Biochemist: The target is a DUF2188 domain-containing protein from Saccharopolyspora, possibly just one domain of it, and the binder is an antibody Fv.

Target sequence: MSVLHVVPAERIGDGWKVVGADAAERRVPCQADAVEDACLELRYEGGEVVIHDLRGRVRDKRTVRPG

Starting design: VH: QVQLQESGPGLVKPSETLSLTCTVSGGSTIRSLLEVGWIRQPPGKGLEWIGSIDFFLYTDYNPSLKSRVTISVDTSKNQFSLKMNSMTAADTAVYYCARNHLARIPGSLFGVDVWIDYWGQGTLVTVSS VL: QSALTQPPSVSGAPGQRVAISCTGSSANIGAGNAAHWYQQLPRTAPKLLIYGNNKRASGVPDRFSGSQSGTSASLVITGLQPEDEADYFCQSEDDSTDSTVFGTGTKVTVL

Co-folded model of the target and the binder:
Amino acid sequence: MSVLHVVPAERIGDGWKVVGADAAERRVPCQADAVEDACLELRYEGGEVVIHDLRGRVRDKRTVRPG
Amino acid sequence: QVQLQESGPGLVKPSETLSLTCTVSGGSTIRSLLEVGWIRQPPGKGLEWIGSIDFFLYTDYNPSLKSRVTISVDTSKNQFSLKMNSMTAADTAVYYCARNHLARIPGSLFGVDVWIDYWGQGTLVTVSS
Amino acid sequence: QSALTQPPSVSGAPGQRVAISCTGSSANIGAGNAAHWYQQLPRTAPKLLIYGNNKRASGVPDRFSGSQSGTSASLVITGLQPEDEADYFCQSEDDSTDSTVFGTGTKVTVL
Repeated sequence: MSVLHVVPAERIGDGWKVVGADAAERRVPCQADAVEDACLELRYEGGEVVIHDLRGRVRDKRTVRPG
Repeated sequence: QVQLQESGPGLVKPSETLSLTCTVSGGSTIRSLLEVGWIRQPPGKGLEWIGSIDFFLYTDYNPSLKSRVTISVDTSKNQFSLKMNSMTAADTAVYYCARNHLARIPGSLFGVDVWIDYWGQGTLVTVSS
Repeated sequence: QSALTQPPSVSGAPGQRVAISCTGSSANIGAGNAAHWYQQLPRTAPKLLIYGNNKRASGVPDRFSGSQSGTSASLVITGLQPEDEADYFCQSEDDSTDSTVFGTGTKVTVL
């Protein structure tokens, strides 16, 4: 099962990015868009999107079904 | 320069609720601070973290206080607040509002370092009959 | 409660070197979370002194330095001055409680 993480950008406050085993660096200004991008990346194989807050702590998880 | 100013009552009766407000000024907005919080210090004692709230309204609280603490933000007034229920004499302390600086830990996939770069002046809250 | 341990007091004569330890655990400093240091002069709010283990805040003299090793951190003051007499607190993040934790505090006395 693939796992992607939505985390703050390297400079906290400068947006959000998706990280994981195959993650290309994609920085977007909005956390919701980063979550959407992560879900889209998992659309075929499925997996889990783990959502972090500004402190890097896990706040939410989403399961993406293969599809 | 970021300025933080506590306001609220200096005296609270036992069992009542403390309500403190911190006003952000000096050209900064609460949104631009990213994360703020509250710290207290009983007279002659050390510092105790109460909790924090970030721009997305996620909160973290000291586990020993969590059941009776609420931190909130009022962006229209550029203020954040602390409410603490069921006050006792043990809660007598100087209360500080604070701004947290957050930085990614180099080489860490998820780690974020947090320190306090701005402190309010503090306000003494005494719990007495 | 869960706190970083510091000696209650240290003392030195003007010009001497003093060191303050900050002992944490595998859940905080030992987890890779940095130690930060605050100076509290009498009857004032704390102010940031050292952040990220070893970086000085703006305006802090270079006689203040910090380091970290294992689960512990250290603040060193060289060339001790009378105005350095204050309380010093370390701080880190604790991954086991998802909390900010402070050290127990150290009073520095200048003899």

How does this design sit on the target?

Structural biologist: It has no reliably predicted placement. Every structure and every change in binding we discuss is computed rather than measured. HC and LC mark the binder's heavy and light chains, each numbered sequentially, not by an antibody scheme.

Biochemist: The first step changes HC serine 52 to glutamine, in CDR-H2. What happens?

Structural biologist: Predicted affinity stays about the same. The placement is uncertain with either polar side chain, so there are no contacts to compare. Serine stays.

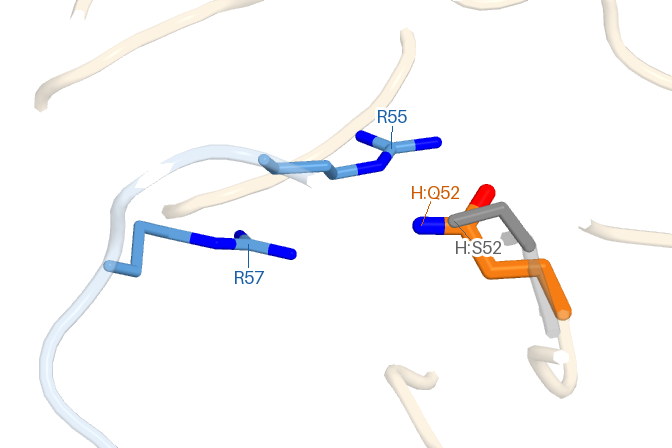
HC serine 52 to glutamine, with the old side chain in gray, the new one in orange, and target Arg55 and Arg57 in blue. Dashes in these pictures mark polar contacts in a single prediction; the text goes by what most predictions agree on, which may be fewer bonds.

Biochemist: And HC asparagine 100 to glutamine, in CDR-H3?

Structural biologist: That is predicted to impair binding. The amide reaches one carbon farther, but neither version settles well enough to show why that matters. We keep asparagine.

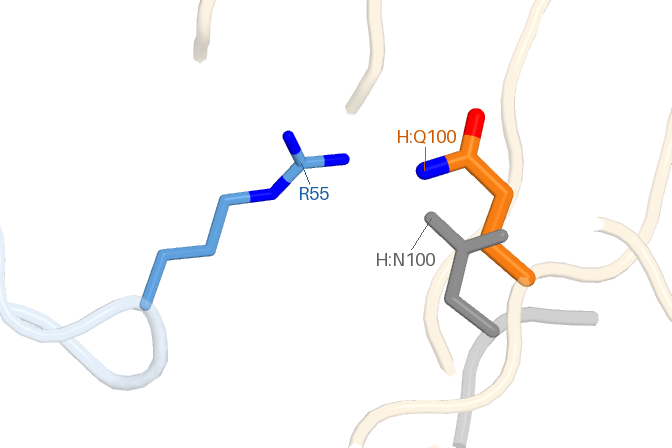
HC asparagine 100 to glutamine, with target Arg55.

Biochemist: What about HC arginine 104 to tryptophan, in the same loop?

Structural biologist: Predicted affinity decreases, and the edit is dropped. A bulky aromatic replaces a flexible cation, with the binding geometry still unresolved.

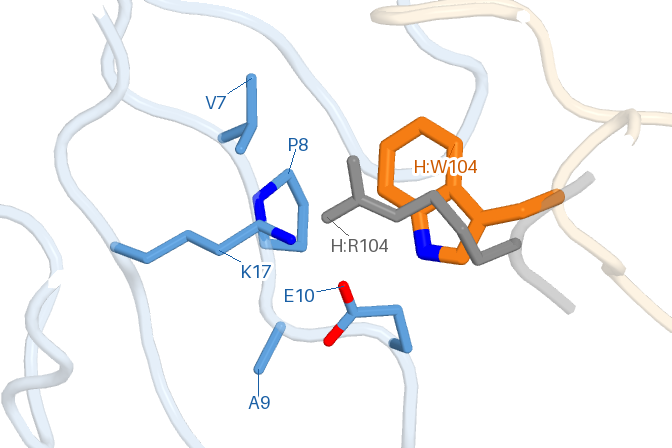
HC arginine 104 to tryptophan, with target Val7 through Glu10 and Lys17.

Biochemist: And HC arginine 104 to lysine?

Structural biologist: Predicted affinity increases, making this the best design so far. The antibody now takes a definite position. HC Lys104 hydrogen-bonds to the backbone of target Pro8 and lies against target Pro8, Glu10 and Ile12, despite the nearby positive charge of target Lys17. Its slim chain may fit where the broader ends of arginine and tryptophan do not.

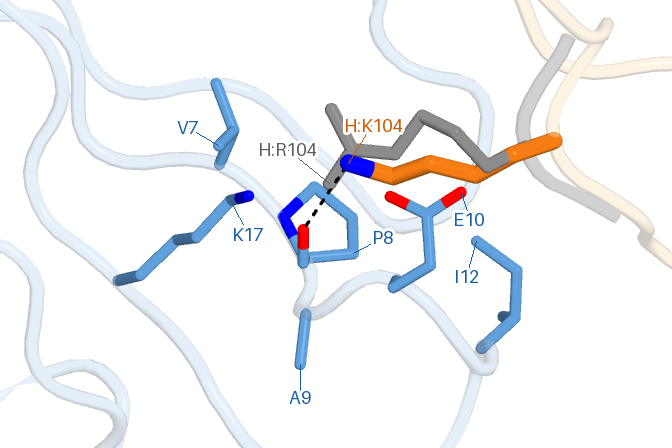
HC arginine 104 to lysine, with target Val7 through Glu10, Ile12 and Lys17.

Biochemist: With lysine carried forward, what does HC valine 112 to glycine do?

Structural biologist: It is predicted to destabilize the complex. This CDR-H3 valine rests against target Ile12 and Arg55, and with glycine the placement becomes uncertain. Lost nonpolar surface or a floppier loop could be responsible. Valine stays.

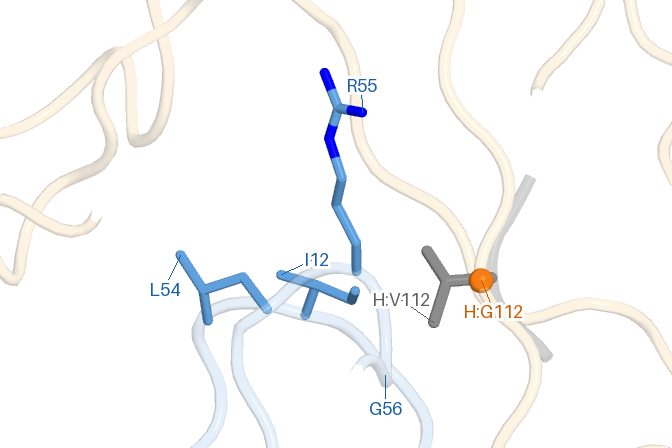
HC valine 112 to glycine, with target Ile12, Leu54, Arg55 and Gly56.

Biochemist: Back in CDR-H2, how does HC aspartate 54 to tyrosine fare?

Structural biologist: Predicted affinity decreases, so we keep aspartate. It sits against target Leu54, whereas the tyrosine variant has no dependable pose. A ring might seem a good partner for leucine, but it may be too bulky here.

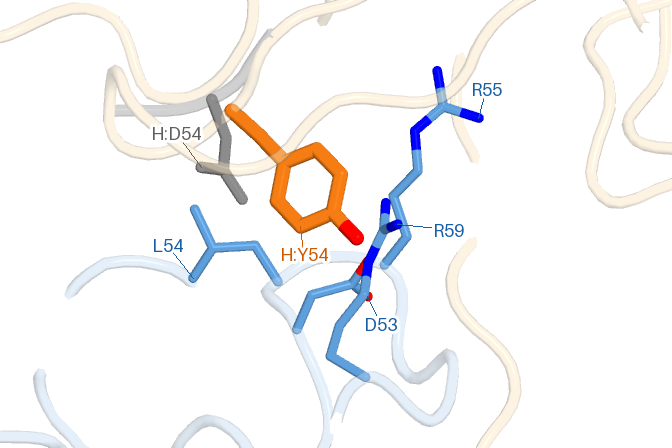
HC aspartate 54 to tyrosine, laid onto the earlier design's pose, with target Asp53, Leu54, Arg55 and Arg59.

Biochemist: What about HC tyrosine 58 to tryptophan, also in CDR-H2?

Structural biologist: Predicted binding is essentially unchanged. Both rings lie against target Asp53 and Arg59, so the larger one seems to add nothing useful. Tyrosine remains.

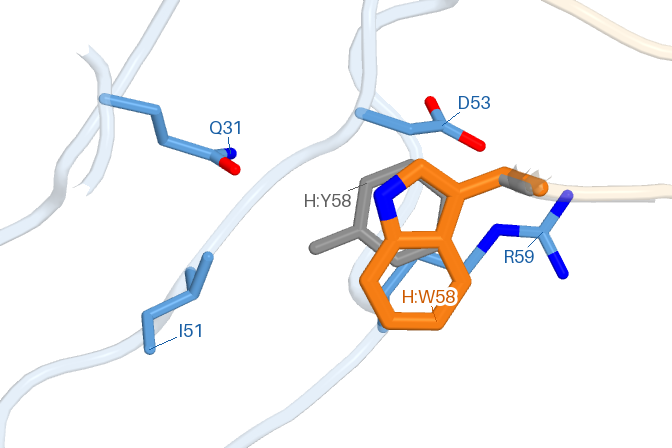
HC tyrosine 58 to tryptophan, with target Gln31, Ile51, Asp53 and Arg59.

Biochemist: The next step pairs HC tyrosine 58 to aspartate with LC aspartate 98 to asparagine. What follows?

Structural biologist: Predicted affinity holds about level, and neither edit is kept. HC Asp58 still touches target Arg59, but brings a negative charge close to target Asp53. In CDR-L3, LC Asn98 loses the aspartate's salt bridge to target Arg57 while retaining its packing and backbone hydrogen bond there. Both positions appear tolerant, although opposing effects could be cancelling.

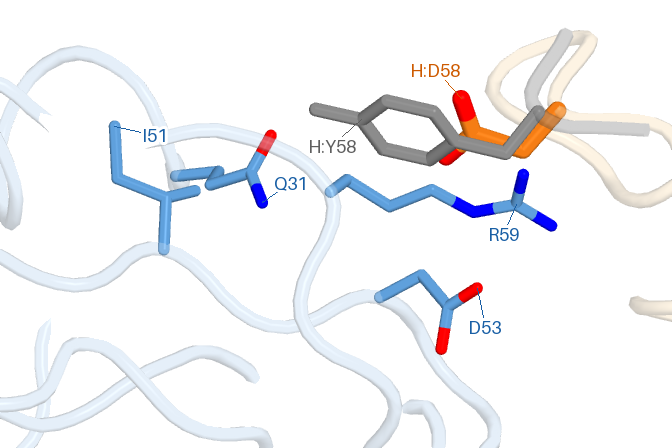
HC tyrosine 58 to aspartate, with target Gln31, Ile51, Asp53 and Arg59.

Biochemist: And HC glutamate 35 to alanine together with HC leucine 102 to phenylalanine?

Structural biologist: The pair is predicted to impair binding and is discarded. HC Glu35, in CDR-H1, lies along target Arg55 and forms a salt bridge with it. HC Leu102, in CDR-H3, nestles against target Ile12, Leu54 and Arg55. With both changed, the antibody cannot be placed reliably. Losing the charge partner or crowding that patch could explain it, but this step cannot separate them.

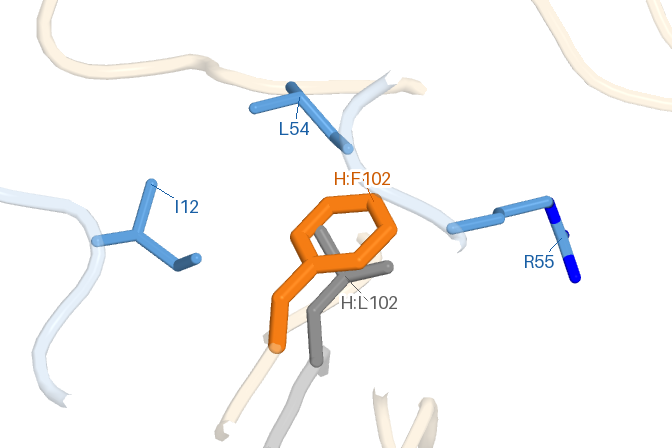
HC leucine 102 to phenylalanine, with target Ile12, Leu54 and Arg55.

Biochemist: How about HC leucine 102 to methionine with HC valine 114 to aspartate?

Structural biologist: Together they are predicted to destabilize the complex, so neither is retained. Both original CDR-H3 side chains touch target Arg55, and the variant has no clear placement. Aspartate might look attractive beside arginine, but a partly buried charge is costly unless it pairs well. The methionine could also be responsible.

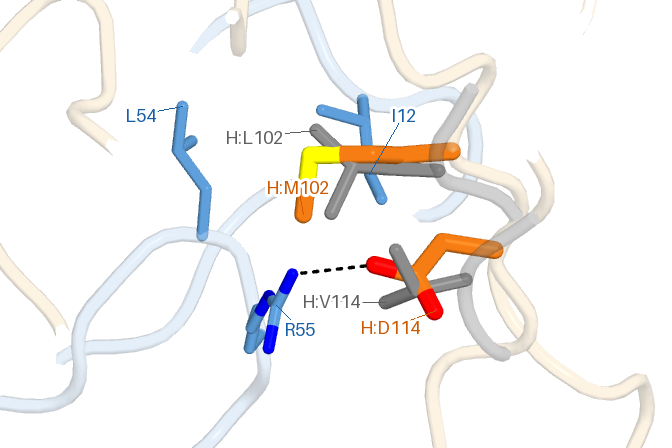
HC leucine 102 to methionine and HC valine 114 to aspartate, with target Ile12, Leu54 and Arg55.

Biochemist: What does HC aspartate 60 to arginine do?

Structural biologist: Predicted affinity decreases. This CDR-H2 aspartate forms salt bridges with target Arg57 and Arg59, though it is also near target Asp53. Reversing its charge leaves the pose uncertain, plausibly because repulsion from the arginines outweighs any attraction to that acid. Aspartate stays.

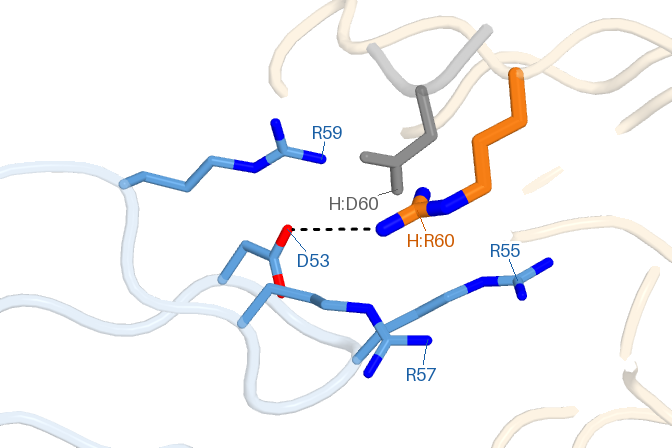
HC aspartate 60 to arginine, with target Asp53, Arg55, Arg57 and Arg59.

Biochemist: And LC glutamate 93 to aspartate, in CDR-L3?

Structural biologist: There is little change in predicted affinity. Glutamate makes salt bridges to target Arg55 and Arg57, while the shorter aspartate reaches only Arg55. The lost bridge may be dispensable because target Arg57 has other acidic partners. The best design so far keeps glutamate.

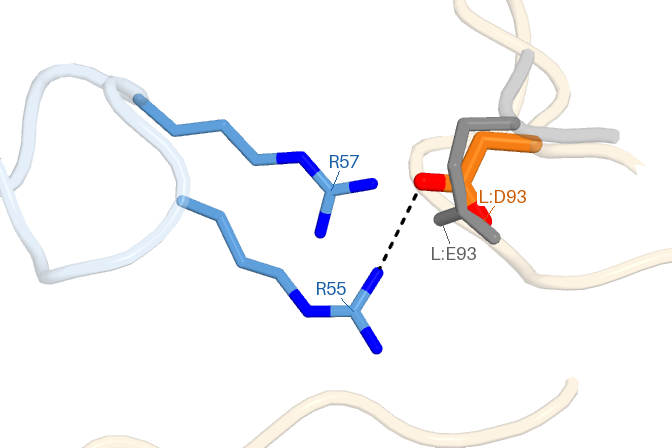
LC glutamate 93 to aspartate, with target Arg55 and Arg57.

Biochemist: What happens with HC valine 112 to phenylalanine?

Structural biologist: Predicted affinity decreases sharply, and the edit is rejected. Valine's fit against target Ile12 and Arg55 gives way to an unresolved complex. Since glycine also does worse, I infer that this spot needs some nonpolar bulk but lacks room for a ring.

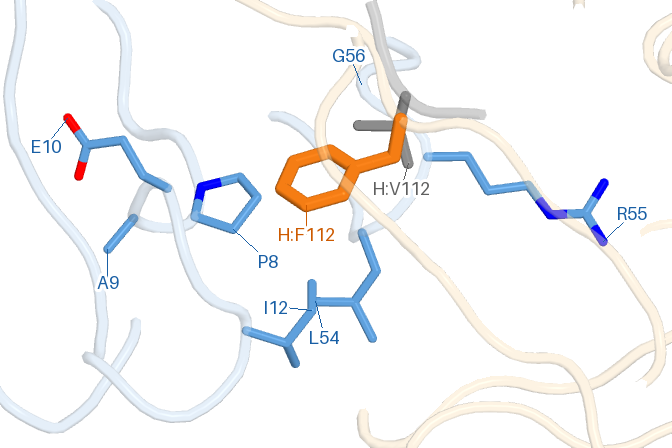
HC valine 112 to phenylalanine, with target Pro8 through Glu10, Ile12 and Leu54 through Gly56.

Biochemist: And HC aspartate 54 to glutamate?

Structural biologist: That is predicted to improve binding greatly, giving a new best design so far. Glutamate keeps the contact with target Leu54, adds a hydrogen bond to its backbone, and lies against target Asp53 despite their like charges. The extra methylene probably brings the carboxylate within reach of that backbone without tyrosine's bulk. The gain comes even though HC Phe56 loses contact with target Trp16 and Leu54, and HC Thr59 loses its backbone hydrogen bond to target Arg59.

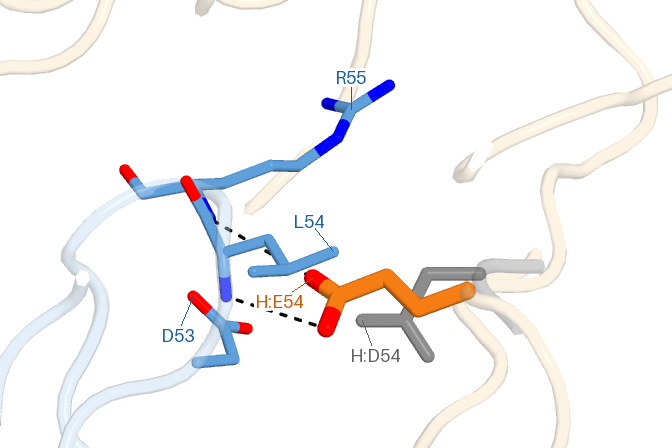
HC aspartate 54 to glutamate, with target Asp53, Leu54 and Arg55.

Biochemist: On that background, what about HC leucine 102 to methionine alone?

Structural biologist: It is predicted to impair binding. Methionine still meets target Ile12 and Leu54, but loses leucine's contact with target Arg55. This suggests that leucine's branched shape matters as well as its hydrophobicity. Leucine stays.

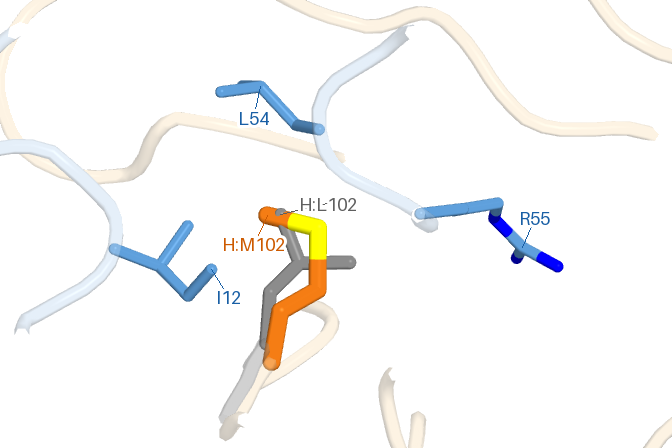
HC leucine 102 to methionine, with target Ile12, Leu54 and Arg55.

Biochemist: And HC glutamate 35 to aspartate with HC phenylalanine 56 to asparagine?

Structural biologist: The pair is predicted to stabilize the complex, and both edits are kept. HC Asp35 preserves the salt bridge to target Arg55, though it no longer lies along that side chain. In CDR-H2, HC Phe56 has no consistent target contact by this point, and its replacement only grazes target Trp16 and Gln31. These contacts do not clearly explain the gain, and neither edit can be credited alone.

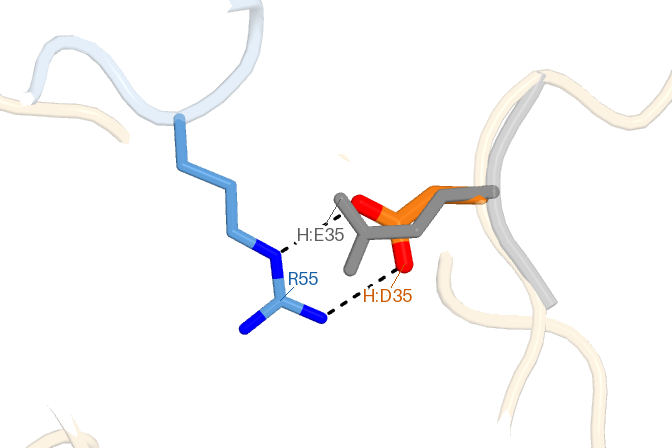
HC glutamate 35 to aspartate, with target Arg55.

Biochemist: Which design comes out best overall?

Structural biologist: The one from that step. It carries HC arginine 104 to lysine, HC aspartate 54 to glutamate, HC glutamate 35 to aspartate and HC phenylalanine 56 to asparagine, with the LC unchanged. Its interface is confidently modelled, and its predicted binding is far better than at the start.

Final design: VH: QVQLQESGPGLVKPSETLSLTCTVSGGSTIRSLLDVGWIRQPPGKGLEWIGSIEFNLYTDYNPSLKSRVTISVDTSKNQFSLKMNSMTAADTAVYYCARNHLAKIPGSLFGVDVWIDYWGQGTLVTVSS VL: QSALTQPPSVSGAPGQRVAISCTGSSANIGAGNAAHWYQQLPRTAPKLLIYGNNKRASGVPDRFSGSQSGTSASLVITGLQPEDEADYFCQSEDDSTDSTVFGTGTKVTVL

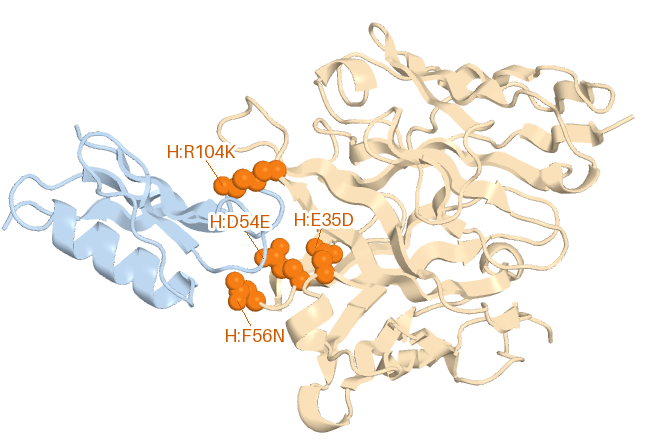
The whole final complex, with the target in pale blue, the binder in pale orange and the side chains that differ from the start as orange spheres.

Biochemist: So what does this target want from a binder?

Structural biologist: The predictions favor acidic partners for its arginines. Target Arg55 pairs with HC Asp35 and LC Glu93, target Arg57 with HC Asp60, LC Glu93 and LC Asp98, and target Arg59 with HC Asp60. In the final model, hydrogen bonds also join HC Ser52 to target Arg55, HC Tyr58 to target Gln31, and the HC Thr59 backbone once again to target Arg59.

Beside those charges, they favor compact, branched nonpolar side chains: HC Leu102 and Val112 against target Ile12 and Arg55, with HC Val114 also touching that arginine. HC Phe110 covers target His5, Val7 and His52, though no edit tests it. Slender, flexible side chains that reach the target's backbone do best at HC 54 and 104, namely glutamate and lysine, even with like charges nearby.

HC 58, LC 93 and LC 98 appear more forgiving. The predictions argue against large rings at HC 54, 104 and 112, glycine at HC 112, methionine at HC 102, glutamine at HC 100, and a positive charge at HC 60 facing the target's arginines.